# CDR3 mutations in a nanobody modelled against RuvA

The target was the bacterial DNA replication and repair protein RuvA, possibly a single domain of it.

Target sequence: MLNIRAPHVWIVRVQGESMRDAGIYDGGVLIVDRSITARTGQIVLAYVDNQPLVKRLAKAPDDRWLLESAHPDYKTITPDQYGSIDVFGVVTWDLTKHVR

Starting nanobody, numbered sequentially along the chain: QVQLVESGGGLAKPGGSLRLSCVATGTISSINDAGWYRQAPGKDRELVAEITADGSTQYADSVKGRFTISRDDAKNAVYLQMSDLKSEDTAVYYCNIILVERSPNVDMFNDYWGQGTRVTVSS

Predicted complex (target, then binder):
């Protein structure tokens, strides 16, 4: 039996600081929508070699996906560094606490 | 695909008991939070009982002391033991389960609802 509740919307809690300069902090809560076609410049949840990561989506010169961090200490993941990539969904909301 | 399989509803007499079951299948994700909601005809859906990841429970005042929520993480199951049933407990009961897939970089949560199971309490 298919679950008729809209499974295309996911809640995701992030660990780490790799997207800090995009306003996404350790323990941050994101809304991820699987119904949106991902485009360059959007923040996505992607499986890279079967590991889920939150990164900014970009394109390499050969049209393969790059995954950019928003933190100076975290490198862009380039096509020569992954065996597989599956964009799971697009981050639409960031539910950041207002106590900063 | 994730499916919630509900069972245990039906007809009871006042003072009777029923045990509702809700099992999440088609996933390796774990129950993070779960609860039971009910909706009587013409009424809004209301929380009956909830159980969190740490095992803490909360109950609607109307059922406190009569209903007990529990979980079995090995079976990915949530239960509602209903005792001392009253006519005002008549409703469709819905299981709600928040599943979590944990990983080093993200935890992913999704919210699932059962199709509902009818409970009728009548003399």
């Amino acid at each position: 039996m298919l679950n008729i509740r809209a499974p295309h919307v996911w809640i995701v809690r992030v660990q780490g600081e790799s997207m800090r300069d995009a306003g996404i902090y350790d323990g941050g809560v994101l809304i991820v929508d699987r119904s949106i076609t991902a485009r360059t410049g959007q923040i996505v949840l992607a499986y890279v070699d079967n590991q889920p990561l939150v990164k900014r989506l970009a394109k390499a010169p050969d049209d393969r996906w790059l995954l950019e961090s928003a933190h100076p200490d975290y490198k862009t993941i380039t096509p020569d560094q992954y065996g597989s990539i599956d964009v799971f969904g697009v981050v639409t909301w960031d539910l950041t606490k207002h106590v900063r | 695909q994730v499916q919630l399989v509900e069972s245990g509803g039906g007809l009871a007499k006042p003072g009777g008991s029923l045990r509702l079951s809700c099992v999440a299948t088609g996933t390796i994700s774990s129950i993070n939070d779960a609860g039971w909601y009910r909706q009587a005809p013409g009424k809004d859906r209301e929380l009956v009982a909830e159980i969190t990841a740490d095992g803490s429970t909360q109950y609607a005042d109307s059922v406190k002391g009569r209903f007990t929520i529990s979980r079995d993480d090995a079976k990915n199951a949530v239960y509602l033991q209903m005792s001392d049933l009253k006519s005002e407990d008549t409703a469709v009961y819905y299981c709600n389960i928040i599943l979590v897939e944990r990983s080093p970089n993200v935890d992913m949560f999704n919210d699932y609802w059962g199709q509902g199971t009818r409970v009728t309490v009548s003399s």

Every structure and every statement about binding here comes from computation, not measurement.

## The CDR3 strand and its bend

Step 1 put glycine in place of nanobody Asp107, arginine in place of Asn110 and lysine in place of Tyr112, all in CDR3. Asp107 had formed a backbone hydrogen bond and a salt bridge with target Arg13 and a hydrogen bond with Gln15. Asn110 had rested on target Trp10, which Tyr112 only grazed. The result was a large predicted loss. No reliable pose emerged; removing an acid and adding two bases may have suited this arginine-bearing site poorly.

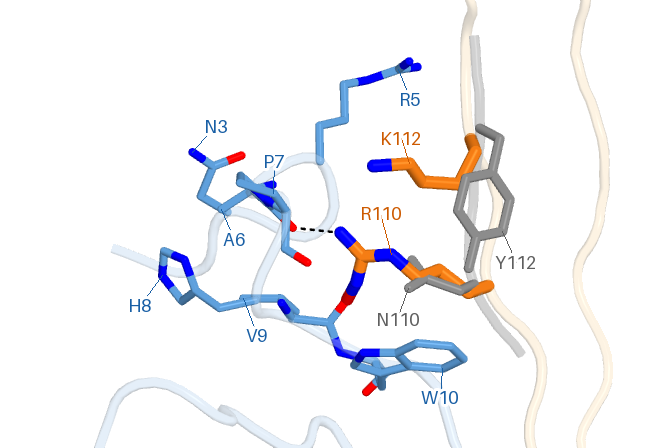
Arginine in place of Asn110 and lysine in place of Tyr112 near target Arg5, Pro7 and Trp10, with old side chains gray, new ones orange and target residues blue. The close-ups each come from a single predicted structure, whose polar contacts are dashed; some don't hold up in repeat predictions, and the text doesn't count them.

Step 2 tried tyrosine in place of Phe109, which paired its backbone with target Ile11 and packed against Ile11 and Arg13. Predicted binding was essentially unchanged, and the starting design remained the parent. Tyrosine kept both Ile11 contacts, suggesting that either ring could serve, although the Arg13 packing lapsed, as did a hydrogen bond from nanobody Val106 to target Gln15.

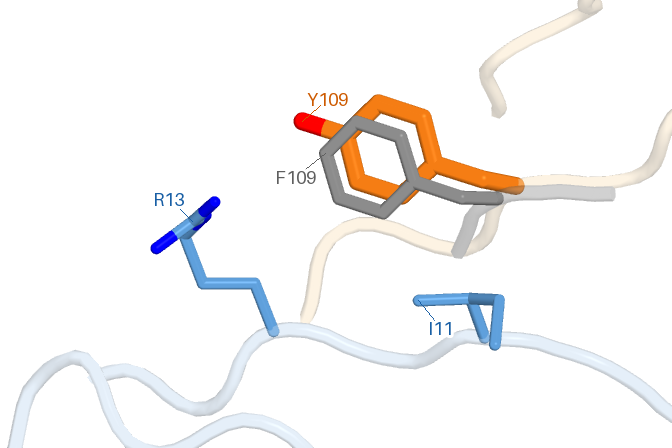
Tyrosine in place of Phe109, with target Ile11 and Arg13.

In step 3, glycine stood in place of Ser103, which had leaned on target Pro52. A predicted loss followed. The glycine backbone bonded to target Gln15, but the Pro52 contact and the Val106 bond to Gln15 disappeared. Without a side chain here, the bend may have been less well supported.

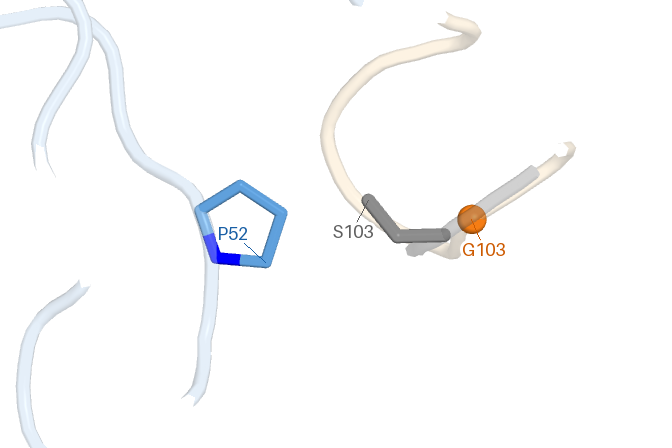
Glycine in place of Ser103, with target Pro52.

## The face around target Trp10 and Pro52

Step 4 placed tryptophan in place of Glu101, which had scarcely reached target Tyr47. This gave a predicted gain and became the parent. The new indole packed against target Trp10, and nanobody Asn110 acquired a hydrogen bond to the backbone of target Val9. A broad ring probably suited this aromatic patch better than a carboxylate.

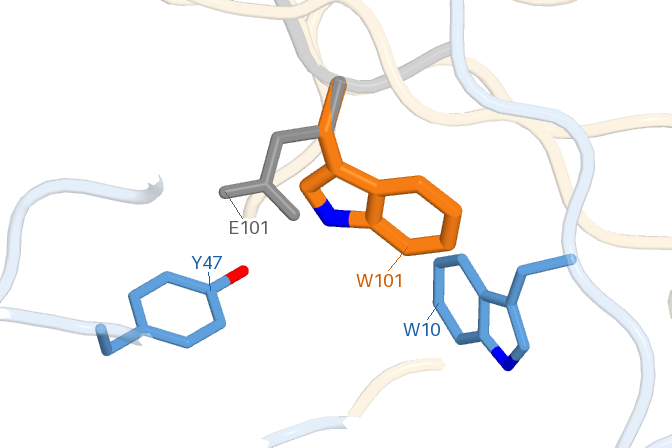
Tryptophan in place of Glu101, with target Trp10 and Tyr47.

Step 5 combined asparagine in place of Ser103, tyrosine in place of Val106 and tryptophan in place of Met108. All three original residues touched target Pro52; Val106 also met Val12 and Leu45, and Met108 met Trp10, Leu45, Tyr47 and Phe88. The predicted loss was large. The variant could not be placed with confidence, perhaps because two bulky rings overfilled the same hydrophobic surface, though no mutation was isolated.

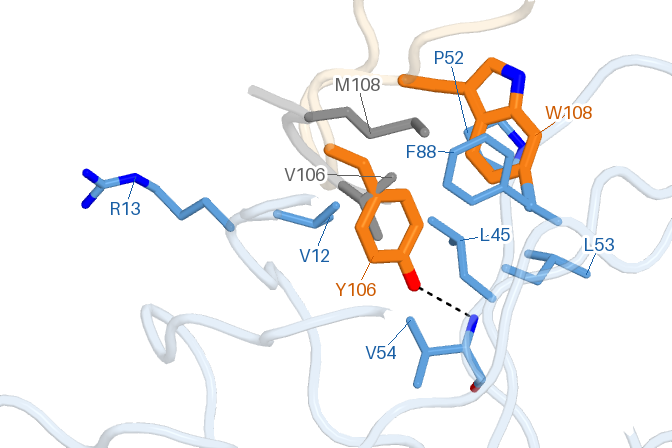
Tryptophan in place of Met108 and tyrosine in place of Val106, with target Val12, Leu45, Pro52 and Phe88.

Step 6 changed only the methionine on that surface, with glutamine in place of Met108. It too produced a large predicted loss. Glutamine still touched target Trp10 and Leu45 and formed a hydrogen bond with Tyr47, but no longer packed against Pro52 or Phe88, and the Asn110 bond to target Val9 was gone. One hydrogen bond probably could not repay the cost of placing an amide among nonpolar groups.

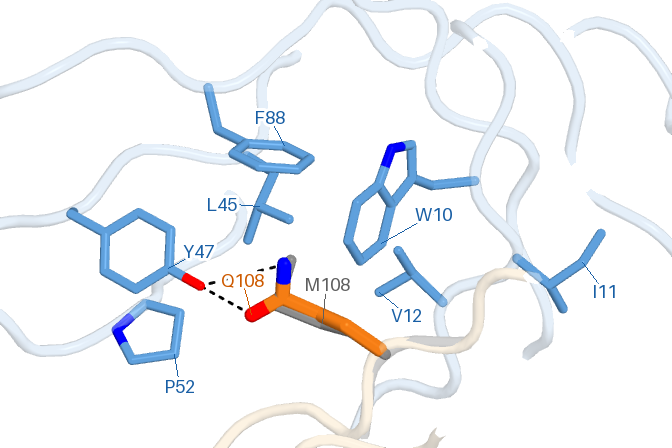
Glutamine in place of Met108, with target Trp10, Leu45, Tyr47, Pro52 and Phe88.

Step 7 introduced leucine in place of Ser103, glutamate in place of Phe109 and valine in place of Asn110. The old residues had engaged target Pro52, Ile11, and Val9 and Trp10, respectively. Together the mutations caused a large predicted loss. No dependable pose was found. A charge against Ile11 and a side chain unable to bond to Val9 were both plausible liabilities.

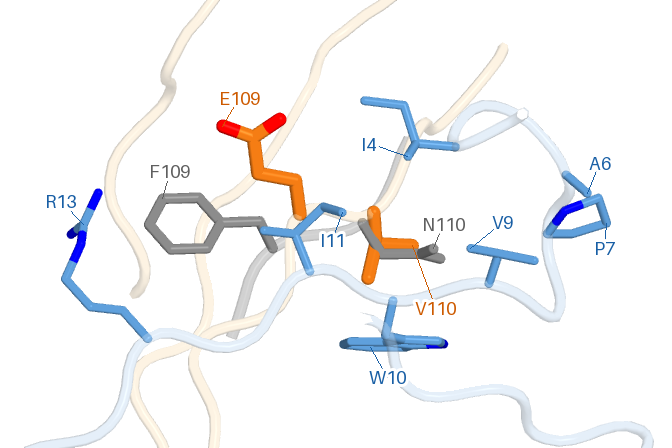
Glutamate in place of Phe109 and valine in place of Asn110, laid onto the parent's pose beside target Val9, Trp10, Ile11 and Arg13.

Step 8 tested valine in place of Ser103, the small neighbour of target Pro52. Despite the modest change, the predicted loss was large. Valine merely brushed target Tyr47, and contacts shifted along the loop. Nanobody Val106 left target Leu45 and Pro52, Asn105 moved from Leu53 to Ser18, Met108 reached Val12, and Asn110 bonded to the Pro7 backbone. The mutation appeared to have unseated the bend.

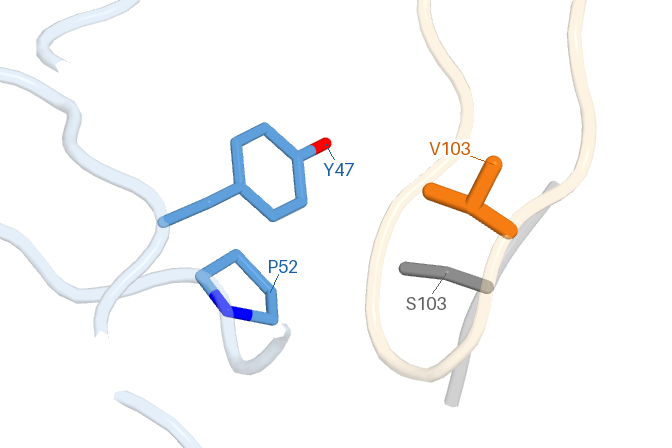
Valine in place of Ser103, with target Tyr47 and Pro52.

## The target's N-terminal loop

Step 9 put histidine in place of Asn110, which bonded to the backbone of target Val9 and rested on Trp10. A predicted gain made this the new parent. Histidine preserved both contacts and added packing and a hydrogen bond at target Pro7, the bond going to its backbone. The imidazole probably helped by offering polar nitrogens and a flat packing surface together.

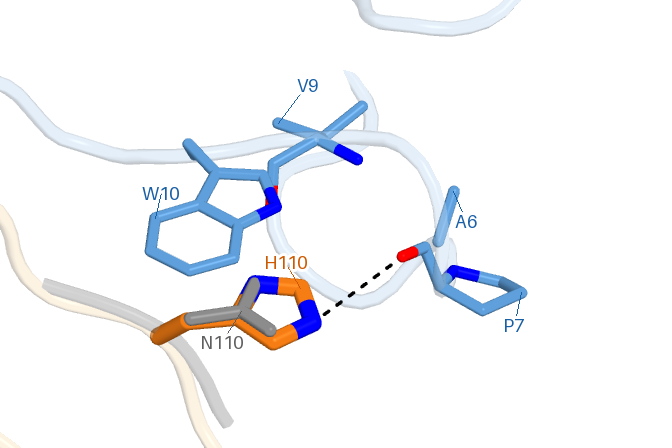
Histidine in place of Asn110, with target Pro7, Val9 and Trp10.

In step 10, phenylalanine went in place of Asp111, which had only marginal contact with target Ile4. There was neither a clear predicted gain nor a loss, so the parent stood. The ring packed against target Arg5, nanobody framework Tyr37 bonded to that arginine, and His110 bonded to target Trp10. Why these additions brought no benefit was unclear.

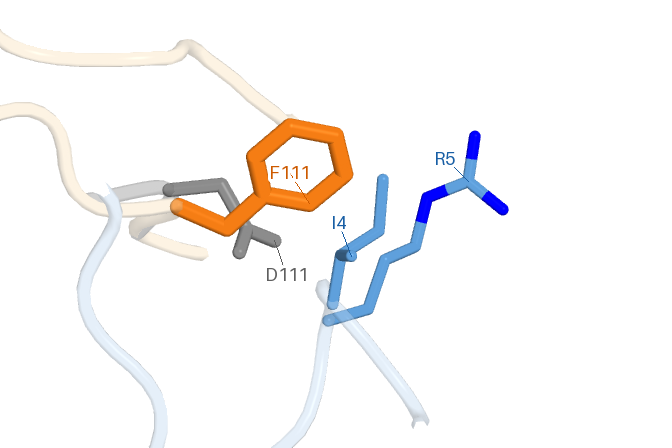
Phenylalanine in place of Asp111, with target Ile4 and Arg5.

Step 11 examined valine in place of His110, which packed against target Pro7 and Trp10 and bonded to the backbones of Pro7 and Val9. A large predicted loss resulted. Of those contacts, valine kept only Trp10, although nanobody Asn105 gained a bond to the target Pro52 backbone. Since asparagine and histidine both fared better, this position seemed to need a side chain capable of hydrogen bonding.

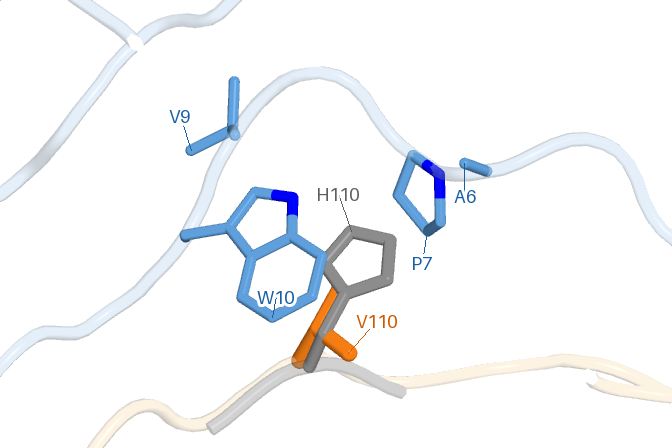
Valine in place of His110, with target Pro7, Val9 and Trp10.

## The paired strand and its flanks

Step 12 used tyrosine in place of both Asp107 and Met108, and valine in place of Phe109. This stretch had paired with the backbones of target Arg13 and Ile11, with Asp107 also engaging the Arg13 charge and Gln15, and Met108 covering Trp10, Leu45 and Phe88. The outcome was a large predicted loss. No credible pose remained. Crowding at 108, the missing acid and the missing ring at 109 could each have contributed.

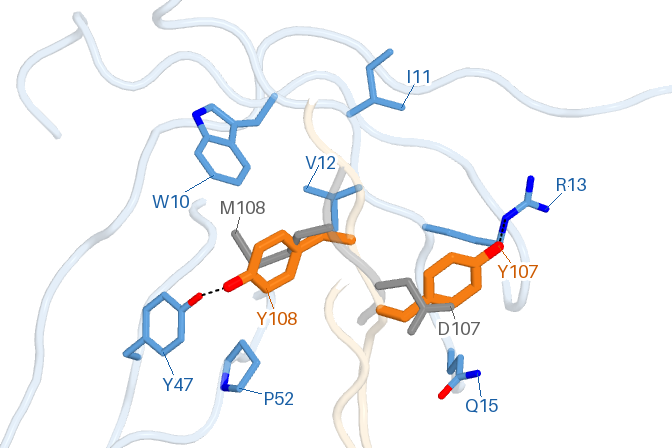
Tyrosine in place of both Met108 and Asp107, with target Trp10, Val12, Arg13, Gln15 and Tyr47.

Step 13 brought together methionine in place of Ile98, valine in place of Met108 and phenylalanine in place of Asp111. Ile98 had made no consistent contact, Met108 lay on target Trp10, Leu45 and Phe88, and Asp111 grazed Ile4. The combination yielded a predicted gain and was carried forward. Met98 just reached target Ile11, Val108 packed against Trp10, Val12 and Pro52, and Phe111 against Ile4 and Arg5. Nanobody Val106 exchanged target Leu45 for Leu53, and framework Trp113 settled on Arg5. Phe111 alone had been neutral, so the gain probably required at least one other mutation. Valine may have fitted the strand well, but its share was not isolated.

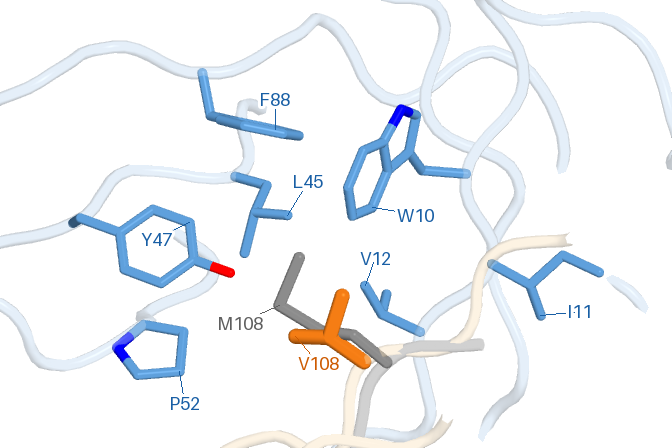
Valine in place of Met108, with target Trp10, Val12, Leu45 and Pro52.

Step 14 set isoleucine in place of Trp101, asparagine in place of His110 and tryptophan in place of Phe111. Trp101 had covered target Trp10, His110 had engaged Pro7, Val9 and Trp10, and Phe111 had touched Ile4 and Arg5. This brought a large predicted loss. Ile101 made no lasting contact, Asn110 retained only Trp10, and Trp111 only Arg5. Nanobody Val108 also left target Pro52, and Trp113 left Arg5. Removing two rings that had each brought a gain was the likely explanation.

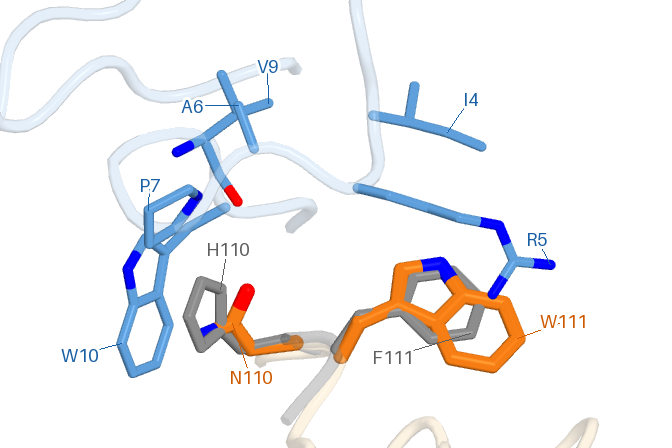
Asparagine in place of His110 and tryptophan in place of Phe111, with target Ile4, Arg5, Pro7, Val9 and Trp10.

## The CDR3 bend and its approach

Step 15 tried threonine in place of Ser103 and tyrosine in place of both Asn105 and Phe109. Ser103 touched target Pro52, Asn105 paired with the Gln15 backbone and packed against Leu53, and Phe109 engaged Ile11 and Arg13. Predicted binding stayed about level, and the parent was retained. All these contacts survived except the Arg13 packing. Threonine resembles valine in shape, so its tolerance here hinted that a hydroxyl mattered at 103, although the contacts did not show why.

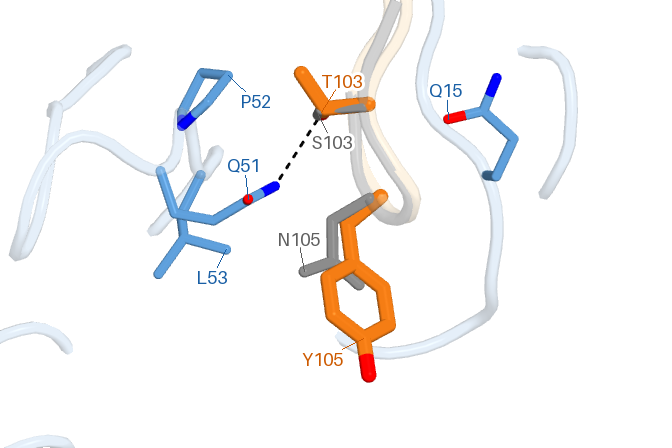
Tyrosine in place of Asn105 and threonine in place of Ser103, with target Gln15, Gln51, Pro52 and Leu53.

Step 16 placed tryptophan in place of Ser103, glycine in place of Pro104 and histidine in place of Asn105. The serine had touched target Pro52, the proline had skimmed Gln15 and Gln51, and the asparagine had engaged Gln15 and Leu53. The net effect was a predicted loss. Trp103 packed against target Tyr47, Pro52 and Phe88 and bonded to Asn50, while His105 kept the Gln15 pairing but turned to Ser18. Nanobody Val106 traded target Leu53 for Val14, and Val108 lost Val12 and Pro52. The added contacts may have come at the expense of central packing, and glycine may have loosened the bend.

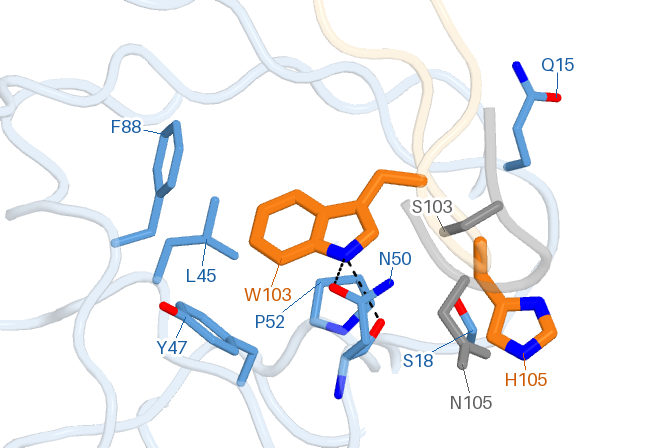
Histidine in place of Asn105 and tryptophan in place of Ser103, with target Gln15, Ser18, Tyr47, Asn50, Pro52 and Phe88.

Step 17 isolated tyrosine in place of Asn105, the partner of target Gln15 and Leu53. It made no appreciable predicted difference and was not kept. Tyrosine held both contacts and added target Gln51, suggesting that the backbone mattered more here than side-chain size.

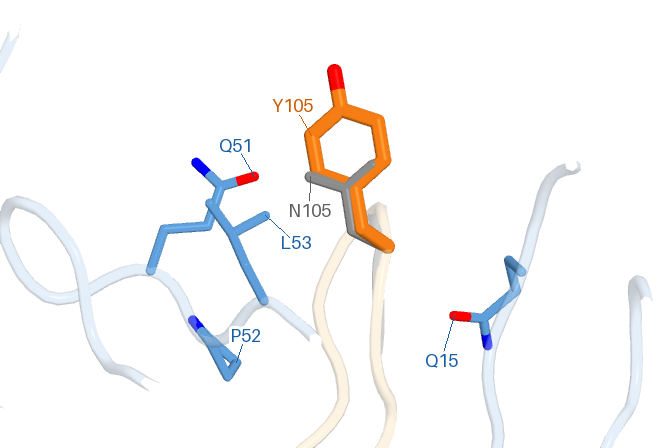
Tyrosine in place of Asn105, with target Gln15, Gln51, Pro52 and Leu53.

Step 18 put glutamate in place of Trp101, which packed against target Trp10. The reversion incurred a predicted loss. Glutamate touched and bonded to target Tyr47, and nanobody Val108 reached Leu45, but the contact between the two tryptophans was lost. As in step 4, aromatic packing appeared to be worth more than a polar group here.

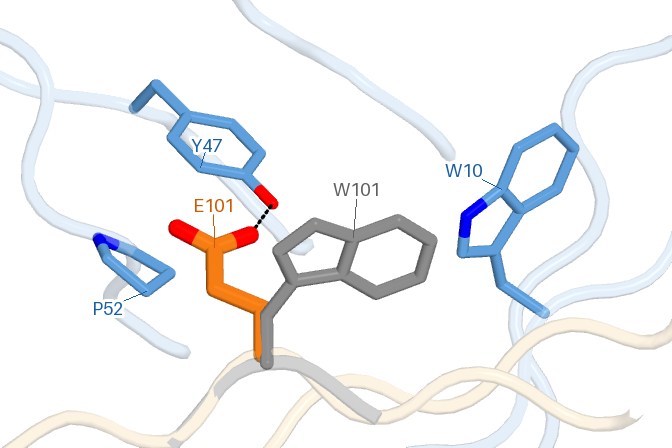
Glutamate in place of Trp101, with target Trp10, Tyr47 and Pro52.

## The interface as a whole

The best design was that of step 13, carrying Met98, Trp101, Val108, His110 and Phe111. It showed a large predicted gain over the start and a confidently modelled interface.

Final sequence: QVQLVESGGGLAKPGGSLRLSCVATGTISSINDAGWYRQAPGKDRELVAEITADGSTQYADSVKGRFTISRDDAKNAVYLQMSDLKSEDTAVYYCNIMLVWRSPNVDVFHFYWGQGTRVTVSS

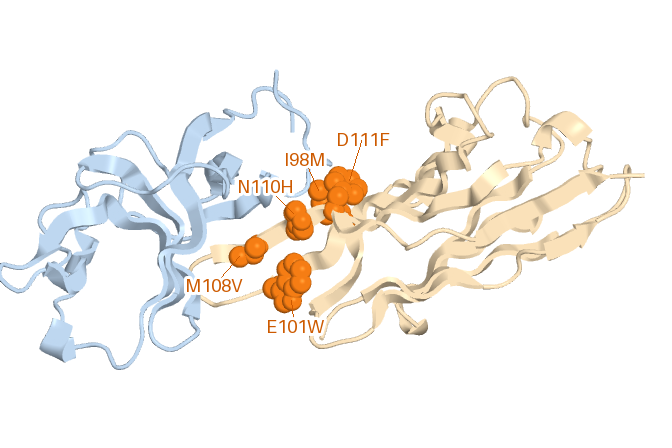
The whole final complex, with the target pale blue, the nanobody pale orange and the side chains that differ from the start as orange spheres.

The predictions favored a CDR3 that ran along the target strand, with nanobody residues 105, 107 and 109 pairing backbones with target Gln15, Arg13 and Ile11. Between them, Val106 and Val108 covered a hydrophobic surface that included target Trp10, Val12, Pro52 and Leu53. Nonpolar side chains of moderate size suited this surface, with methionine also workable at 108.

The clearest individual preferences were tryptophan at nanobody position 101, against target Trp10, and histidine at 110, against Pro7 and Trp10 and bonded to the Val9 backbone. Position 103 favored serine and tolerated threonine in combination. Position 105 accepted asparagine or tyrosine, and 109 either phenylalanine or tyrosine. Asp107 bonded to target Gln15, but it was never mutated alone and its salt bridge was absent from the final model. Nanobody Tyr37, Asn96, Phe111 and Trp113 gathered around target Arg5, though added contact there had not been enough for a predicted gain by itself.

The predictions argued against glutamate at 101, glycine or valine at 103, glutamine at 108 and valine at 110. Combinations that put large rings at 106 or 108, or removed the ring at 109, also fared badly. Throughout, new contacts counted for little when they displaced the central hydrophobic packing.